# Side-chain changes in a minibinder against a Cocleimonas hemerythrin-domain protein

The binder covers a largely helical surface on its target, a hemerythrin HHE cation binding domain-containing protein from Cocleimonas. One stretch of this surface runs from small and aliphatic side chains to polar and acidic ones, while another presents a phenylalanine among serines and aliphatic residues. All structures and binding effects described here come from computation rather than measurement.

Target sequence: MPSLKVFSHKKKTKELAKESANNTVSSKPSISNSNNLKNDINSILHTYDVSLIGALENDHIQIMALYRKALKQAREKDIVSLQLTLVEFATEFTNHIQIEDERLYSYLKMMASSKSSTEQKVVAKFSSEMKNISISIFSFLSQSPCIPVTEDNIEFFLEEFKQMGALLEERIEREEKILYPIYKSSRKVVDIS

Starting binder sequence: MKFKISKKLREAMIRFLKVLLKYYKETGNEELKEAIIRLIKVMSSNPELKDDLEEILEELLRR

Modelled complex:
């Protein structure tokens, strides 16, 4: 059995694949890439996580604390601290929506095929709204003439930031009152033991 | 990994990082640099951002 030919073939394709992989793969969803290492992730996606909702609720507390801290810093015209706090806010928000997408929504999407049409529609609506709110938050943070915030633009920043914060807080409340209970009720009996 | 990130969200995230990079270059604020690096690390779980994140990180470190 000549395993040596297989080794030589892989050496040549390594050079060519290097160029090709760099050009095409980066823009595609990584579902095929998750085949390799992501077996554990697929298993996690199919398993109820008893700690998930508590962790997501803690994220909400932290995100809103950072929002309020930034709001205070803006009112005080502490521009240097404000900019650092906005980066922290964006970091925590980004991490939070990644976990919601990978753990919460993926599990609920899997379980929706065994659930009522009404619950499927509710989950789909929350998922669509999460994308829209995420776009709005990052669009504000990236398009705001207030970054860098200055004394000339601070009042405009405050008005826009308050509107963004109101949208985020209302969404968090709906997630905790409507969406997260749907996740909790999706727990399989075997997980409870 | 975020299988539901839209093109608009990706573009907004990258645009935000480019604004922060501009501010770092204007001020030299090292706390901001470290915060940007942390944000890049969180975003790097999304492979669709990889090329843009590498570009931003290279510019950030060149100072």
């Amino acid at each position: 059995m000549p395993s040596l030919k297989v080794f030589s073939h892989k050496k040549k394709t390594k050079e060519l694949a290097k160029e090709s992989a760099n050009n095409t793969v980066s823009s595609k969803p990584s579902i095929s890439n998750s085949n390799n290492l992501k077996n554990d992730i697929n298993s996690i996606l199919h398993t109820y996580d008893v700690s998930l909702i508590g962790a997501l609720e803690n994220d909400h507390i932290q995100i809103m604390a950072l929002y309020r801290k930034a709001l205070k810093q803006a009112r005080e015209k502490d521009i240097v601290s404000l900019q650092l706090t906005l980066v922290e806010f964006a970091t925590e928000f980004t991490n939070h929506i990644q976990i919601e997408d990978e753990r919460l929504y993926s599990y609920l999407k899997m379980m929706a095929s065994s659930k009522s049409s009404t619950e499927q529609k509710v989950v789909a609506k929350f998922s669509s709204e999460m994308k829209n709110i995420s776009i709005s938050i990052f669009s504000f943070l990236s398009q705001s003439p207030c970054i860098p915030v200055t004394e000339d633009n601070i009042e405009f920043f405050l008005e826009e930031f308050k509107q963004m914060g109101a949208l985020l807080e209302e969404r968090i409340e709906r997630e905790e009152k409507i969406l997260y209970p749907i996740y909790k009720s999706s727990r399989k009996v075997v997980d409870i033991s | 990994m975020k299988f539901k990130i839209s093109k608009k969200l990706r573009e907004a995230m990258i645009r935000f990082l480019k604004v922060l990079l501009k501010y770092y270059k204007e001020t030299g604020n090292e706390e901001l640099k470290e915060a940007i690096i942390r944000l890049i690390k969180v975003m790097s779980s999304n492979p669709e951002l990889k090329d843009d994140l590498e570009e931003i990180l290279e510019e950030l470190l060149r100072r």

In the 63-residue starting design, binder helix 1 lies against target Ile135, Phe138 and Ser142 and extends to Val87 and Gln83. Helix 2 follows the target from Leu84 to Gln98, and the binder's N-terminal loop meets target Asp101 and Glu102. Each candidate is made from the running best, initially this design.

## Candidate 1

Introduced into the binder together, tyrosine 23 to phenylalanine and leucine 32 to isoleucine give a predicted affinity that is roughly conserved. Position 23, in helix 1, keeps its contact with target Gln83 and adds Val80. Position 32, in helix 2, stays on target Leu84 and adds Gln83. Both changes largely preserve size and character, which may be why the added contacts bring no evident gain. Neither is carried forward.

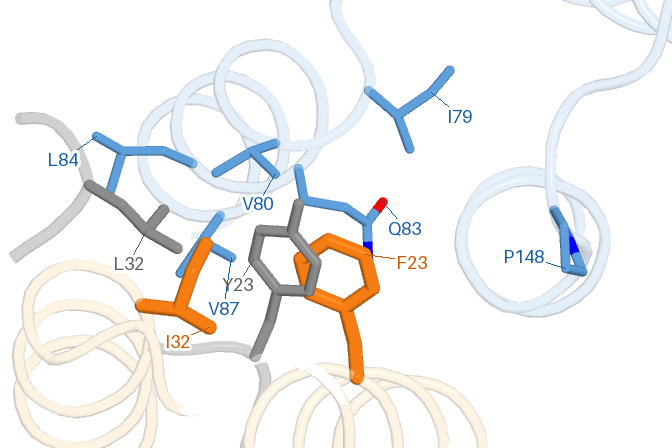
Tyrosine 23 to phenylalanine and leucine 32 to isoleucine, with old side chains gray, new ones orange, and target residues including Val80, Gln83 and Leu84 blue. Throughout, dashed lines are the polar contacts of just the one model drawn; a bond that most other predictions lack is treated as absent in the text.

## Candidate 2

With lysine 4 changed to glutamine and glutamate 48 to threonine, the variant's computed affinity is far higher than that of the running best. In the N-terminal loop, Lys4 only grazes target Asp101 and Lys131, and Gln4 grazes Asp101 alone. Position 48, in helix 3, makes no lasting target contact in either form.

These contacts do not explain the gain. Removing a positive charge near target Lys131 might ease repulsion, but neither change is tested alone, so neither can take the credit. Both are carried forward in the new running best.

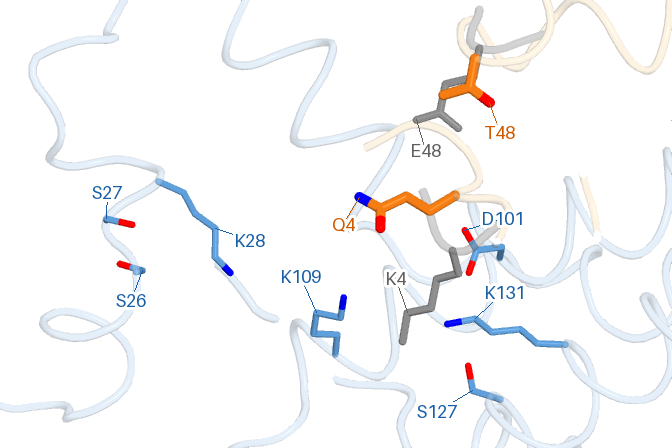
Lysine 4 to glutamine and glutamate 48 to threonine, with target residues including Asp101 and Lys131.

## Candidate 3

The binder bearing methionine 1 to glycine is predicted to stick to the target worse than the running best. Met1, at the tip of the loop, brushes target Glu102, whereas glycine has no persistent contact. Elsewhere, binder Tyr23 loses a contact it makes with target Ile147 in the running best. The cost may therefore involve a shift in how the binder sits. Met1 stays.

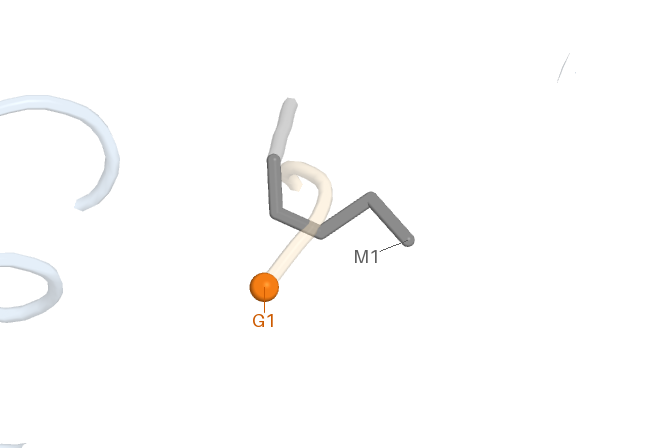
Methionine 1 to glycine, with the old binder laid onto the new pose and no target residue near enough to draw.

## Candidate 4

Introduced into helix 2, leucine 39 to tyrosine gives a modelled affinity that is severely compromised. Leu39 rests on target Val87, Ala90 and Thr91. Tyrosine gives up Val87, reaches Thr94 and Phe138, and hydrogen-bonds to Thr94, while binder Met43 loses its contact with target Phe138. The long, rigid side chain appears to disturb packing that a new hydrogen bond cannot replace. The change is dropped.

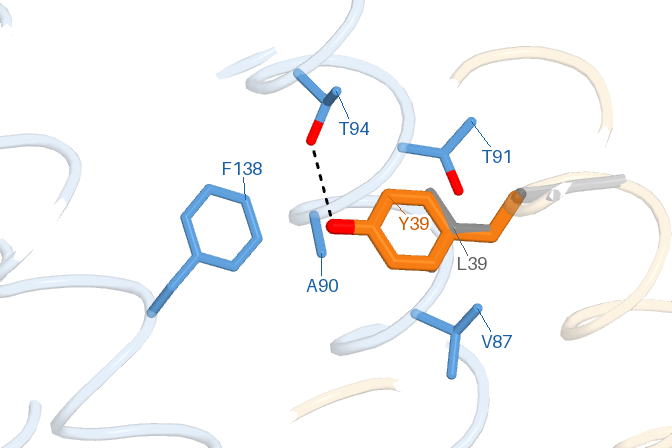
Leucine 39 to tyrosine, with the old binder laid onto the new pose, beside target Val87, Ala90, Thr91, Thr94 and Phe138.

## Candidate 5

The alanine 12 to isoleucine variant's expected affinity, compared with that of the running best, is far lower. Ala12, in helix 1, sits against target Phe138. Isoleucine keeps that contact and adds Ser139, but binder Tyr23 parts from target Ile147 and binder Met43 from target Phe138. A bulky, branched residue in place of a methyl group plausibly wedges the surfaces apart. Ala12 is retained.

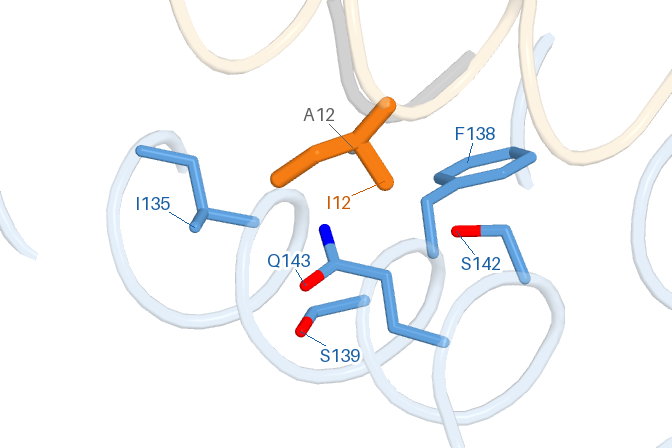
Alanine 12 to isoleucine, with target residues including Ile135, Phe138 and Ser139.

## Candidate 6

The binder bearing leucine 39 to isoleucine is predicted to hold the target far less well than the running best. Leucine's fit against target Val87, Ala90 and Thr91 gives way to a complex too uncertain for contacts to be assigned. The two residues are isomers, which suggests that shape matters here: isoleucine branches next to the backbone, leucine one carbon farther out. The change is discarded.

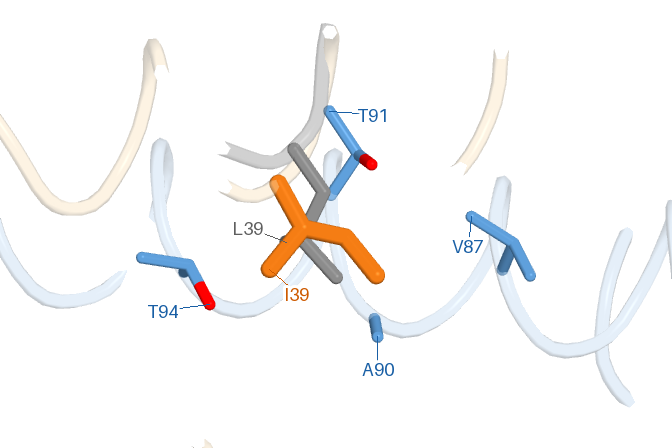
Leucine 39 to isoleucine, laid onto the earlier design's pose, with target Val87, Ala90, Thr91 and Thr94.

## Candidate 7

Introduced at the same site, leucine 39 to valine gives a computed affinity that is greatly reduced. No reliable binding arrangement emerges. Valine may be too short to span target Val87, Ala90 and Thr91, and its early branch is less favorable in a helix. Taken with tyrosine and isoleucine, it points to a need for leucine's particular reach and shape. Leu39 remains.

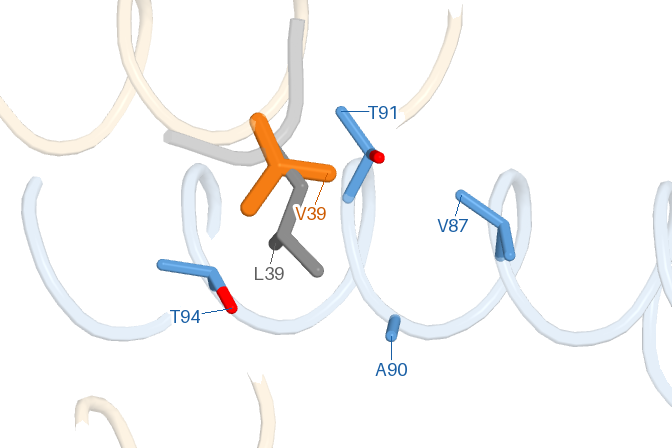
Leucine 39 to valine, with target Val87, Ala90, Thr91 and Thr94.

## Candidate 8

For the variant combining leucine 9 to valine and methionine 13 to threonine, predicted affinity is far below that of the running best. In helix 1, Leu9 ordinarily covers target Ser134, Ile135 and Phe138, and Met13 also meets Phe138. The variant cannot be placed with confidence. Shorter side chains may uncover the target's aromatic ring or weaken the binder helix, though the two effects cannot be assigned to either change. Neither change is kept.

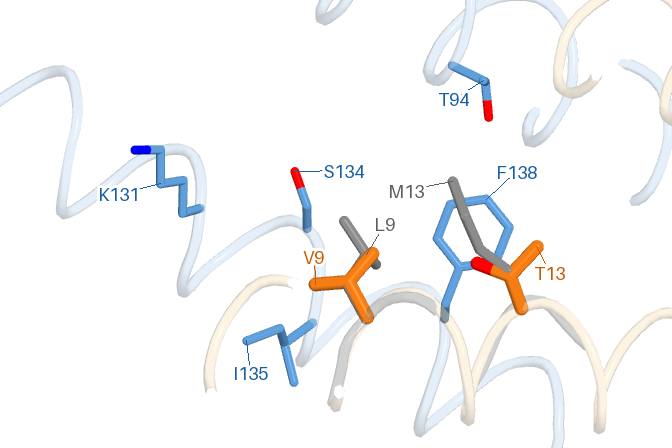
Leucine 9 to valine and methionine 13 to threonine, laid onto the earlier design's pose, with target residues including Ser134, Ile135 and Phe138.

## Candidate 9

The binder bearing valine 42 to isoleucine is expected to stick far worse than the running best. Val42, in helix 2, nestles among target Thr91, Thr94 and Asn95 and makes a backbone hydrogen bond to Gln98. With isoleucine, the binder's position is uncertain. One reading is that this site has no room for even one more carbon. Val42 stays.

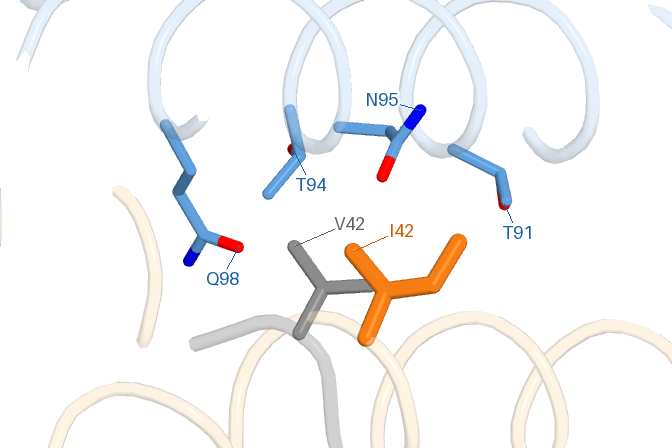
Valine 42 to isoleucine, with target Thr91, Thr94, Asn95 and Gln98.

## Candidate 10

Introduced into helix 1, phenylalanine 16 to leucine gives a predicted affinity that is badly compromised. The Phe16 ring lies against target Ala90, Phe138, Leu141 and Ser142, while the leucine variant yields no dependable model of the complex. Leucine is also hydrophobic, so the loss suggests that this patch needs the broad, flat face of an aromatic ring. The change is not adopted.

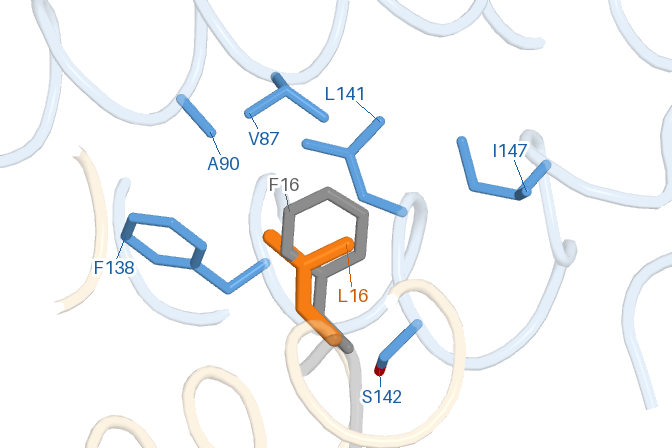
Phenylalanine 16 to leucine, with target residues including Ala90, Phe138, Leu141 and Ser142.

## Candidate 11

The glutamate 31 to serine variant's modelled affinity is far lower than that of the running best. Glu31, in helix 2, leans on target Leu84, presumably through the nonpolar stem of its side chain. The variant's placement is unresolved, so its contacts offer no explanation. Serine lacks glutamate's length, charge and preference for helices, and any of these could matter. Glu31 is retained.

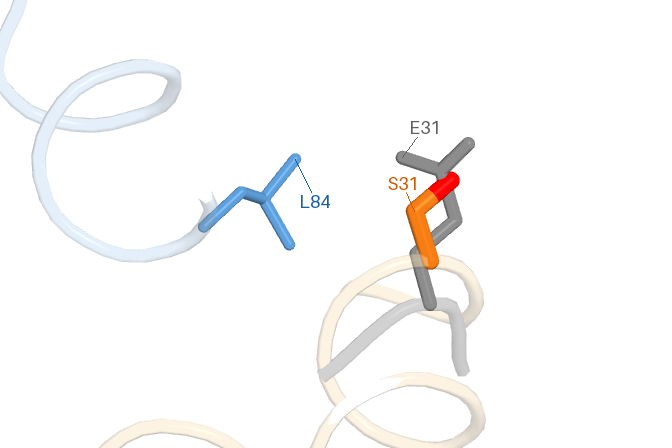
Glutamate 31 to serine, with target Leu84.

## Candidate 12

The binder bearing leucine 9 to tyrosine and methionine 13 to phenylalanine is computed to bind far more weakly than the running best. The original pair covers target Ser134, Ile135 and Phe138, but with the aromatic pair no trustworthy fit is found. Rigid rings may crowd this patch. Since the smaller pair also fares poorly, flexible side chains of intermediate size seem to suit it, although neither position is tested alone. Both changes are dropped.

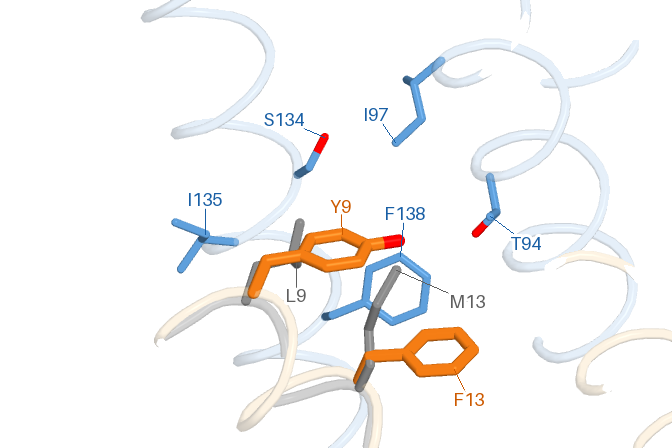
Leucine 9 to tyrosine and methionine 13 to phenylalanine, with target residues including Ser134, Ile135 and Phe138.

## Candidate 13

Introduced into the N-terminal loop, phenylalanine 3 to leucine gives an expected affinity that is sharply reduced. In the running best, Phe3 spreads over target Ile97, Gln98 and Asp101, whereas leucine reaches only Asp101. The larger ring probably anchors the loop by covering nonpolar surface that leucine leaves exposed. Phe3 remains.

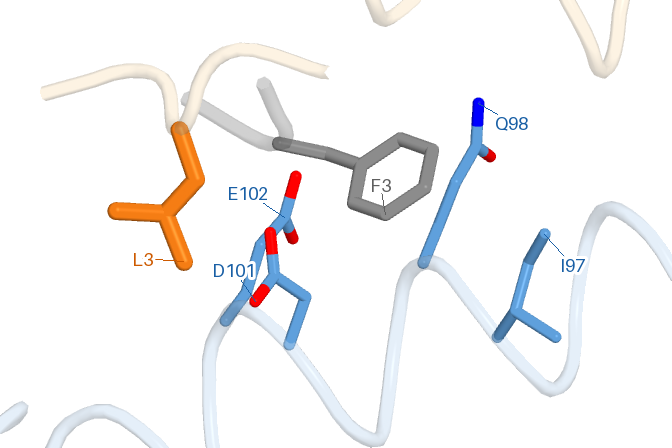
Phenylalanine 3 to leucine, with target Ile97, Gln98, Asp101 and Glu102.

## Candidate 14

The glutamine 4 to leucine variant's predicted affinity, set against that of the running best, is far lower. Gln4 makes only glancing contact with target Asp101, and the variant has no well-defined position on the target. So light a contact does not account for the loss, though a neutral polar residue may suit this loop better than a hydrophobic one. Gln4 is kept.

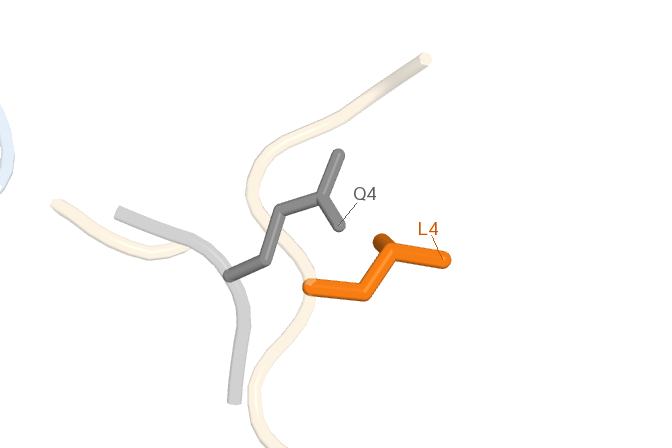
Glutamine 4 to leucine, laid onto the earlier design's pose, with no target residue near enough to draw.

## Candidate 15

The binder bearing glutamate 31 to asparagine is predicted to stick less well than the running best. Asparagine touches target Leu84 as glutamate does, so the contacts alone leave the decline unexplained. The penalty is milder than with serine, consistent with a benefit from length, although both replacements also remove the charge and favor helices less. The running best is unchanged.

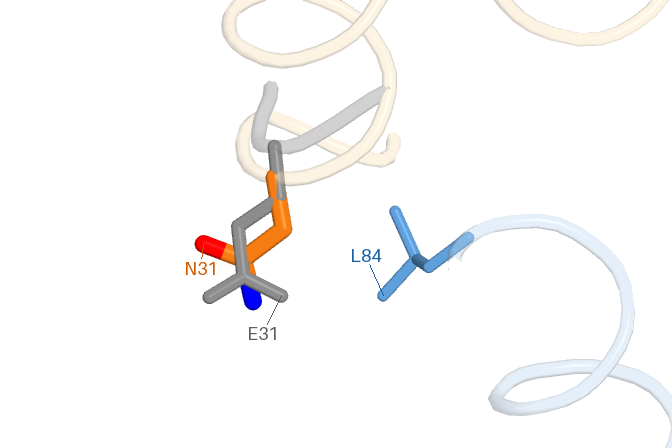
Glutamate 31 to asparagine, with target Leu84.

## Candidate 16

Introduced into the binder, phenylalanine 16 to tyrosine gives a computed affinity that is greatly improved. The helix 1 ring stays against target Phe138, Leu141 and Ser142 but no longer meets Ala90. Alongside the leucine result, this supports a need for an aromatic side chain. The hydroxyl may favor a different seating of the ring, but no hydrogen bond to the target appears, and the contacts do not explain the size of the gain. The change is carried forward.

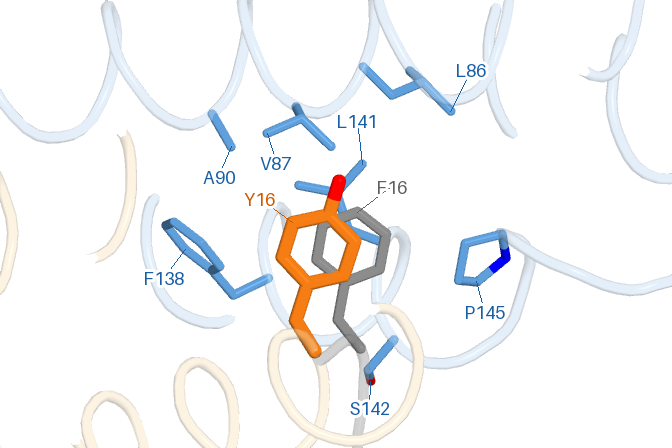
Phenylalanine 16 to tyrosine, with target residues including Ala90, Phe138, Leu141 and Ser142.

## The resulting design

The best design overall is candidate 16, which carries lysine 4 to glutamine, phenylalanine 16 to tyrosine and glutamate 48 to threonine. It is predicted to bind far better than the starting design, and its interface is modelled with confidence.

Final binder sequence: MKFQISKKLREAMIRYLKVLLKYYKETGNEELKEAIIRLIKVMSSNPTLKDDLEEILEELLRR

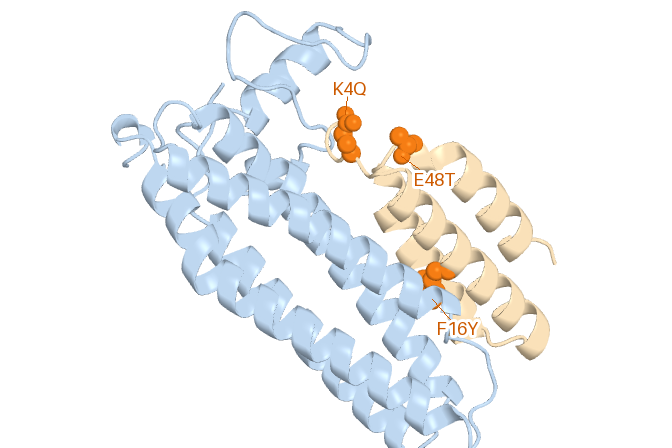
The whole final complex, with the target pale blue, the binder pale orange, and side chains that differ from the start as orange spheres.

## What the target wants from a binder

On binder helix 1, the predictions favor an aromatic residue at position 16, with tyrosine the best of those tried, against target Phe138, Leu141 and Ser142. They also favor a small Ala12 and the flexible hydrophobic pair Leu9 and Met13 around target Phe138.

On helix 2, they favor Leu39 over target Val87, Ala90 and Thr91, a compact Val42 beside target Thr94, and the long Glu31 against target Leu84. Binder Val42 and Ser45 both hydrogen-bond to target Gln98, the former through a backbone bond. In the loop, the Phe3 ring is preferred over leucine against target Ile97, Gln98 and Asp101. Binder Gln4 and Thr48 are favored as a pair despite little direct contact, while positions 23 and 32 tolerate the conservative changes tried together.

The predictions argue against adding bulk at binder positions 12, 39 or 42, branching next to the backbone at 39, and removing the rings at 3 or 16. They also disfavor shortening residues 1 or 31, placing leucine at 4, and shrinking or enlarging 9 and 13 together. On this surface, matching shape appears to matter more than adding contacts.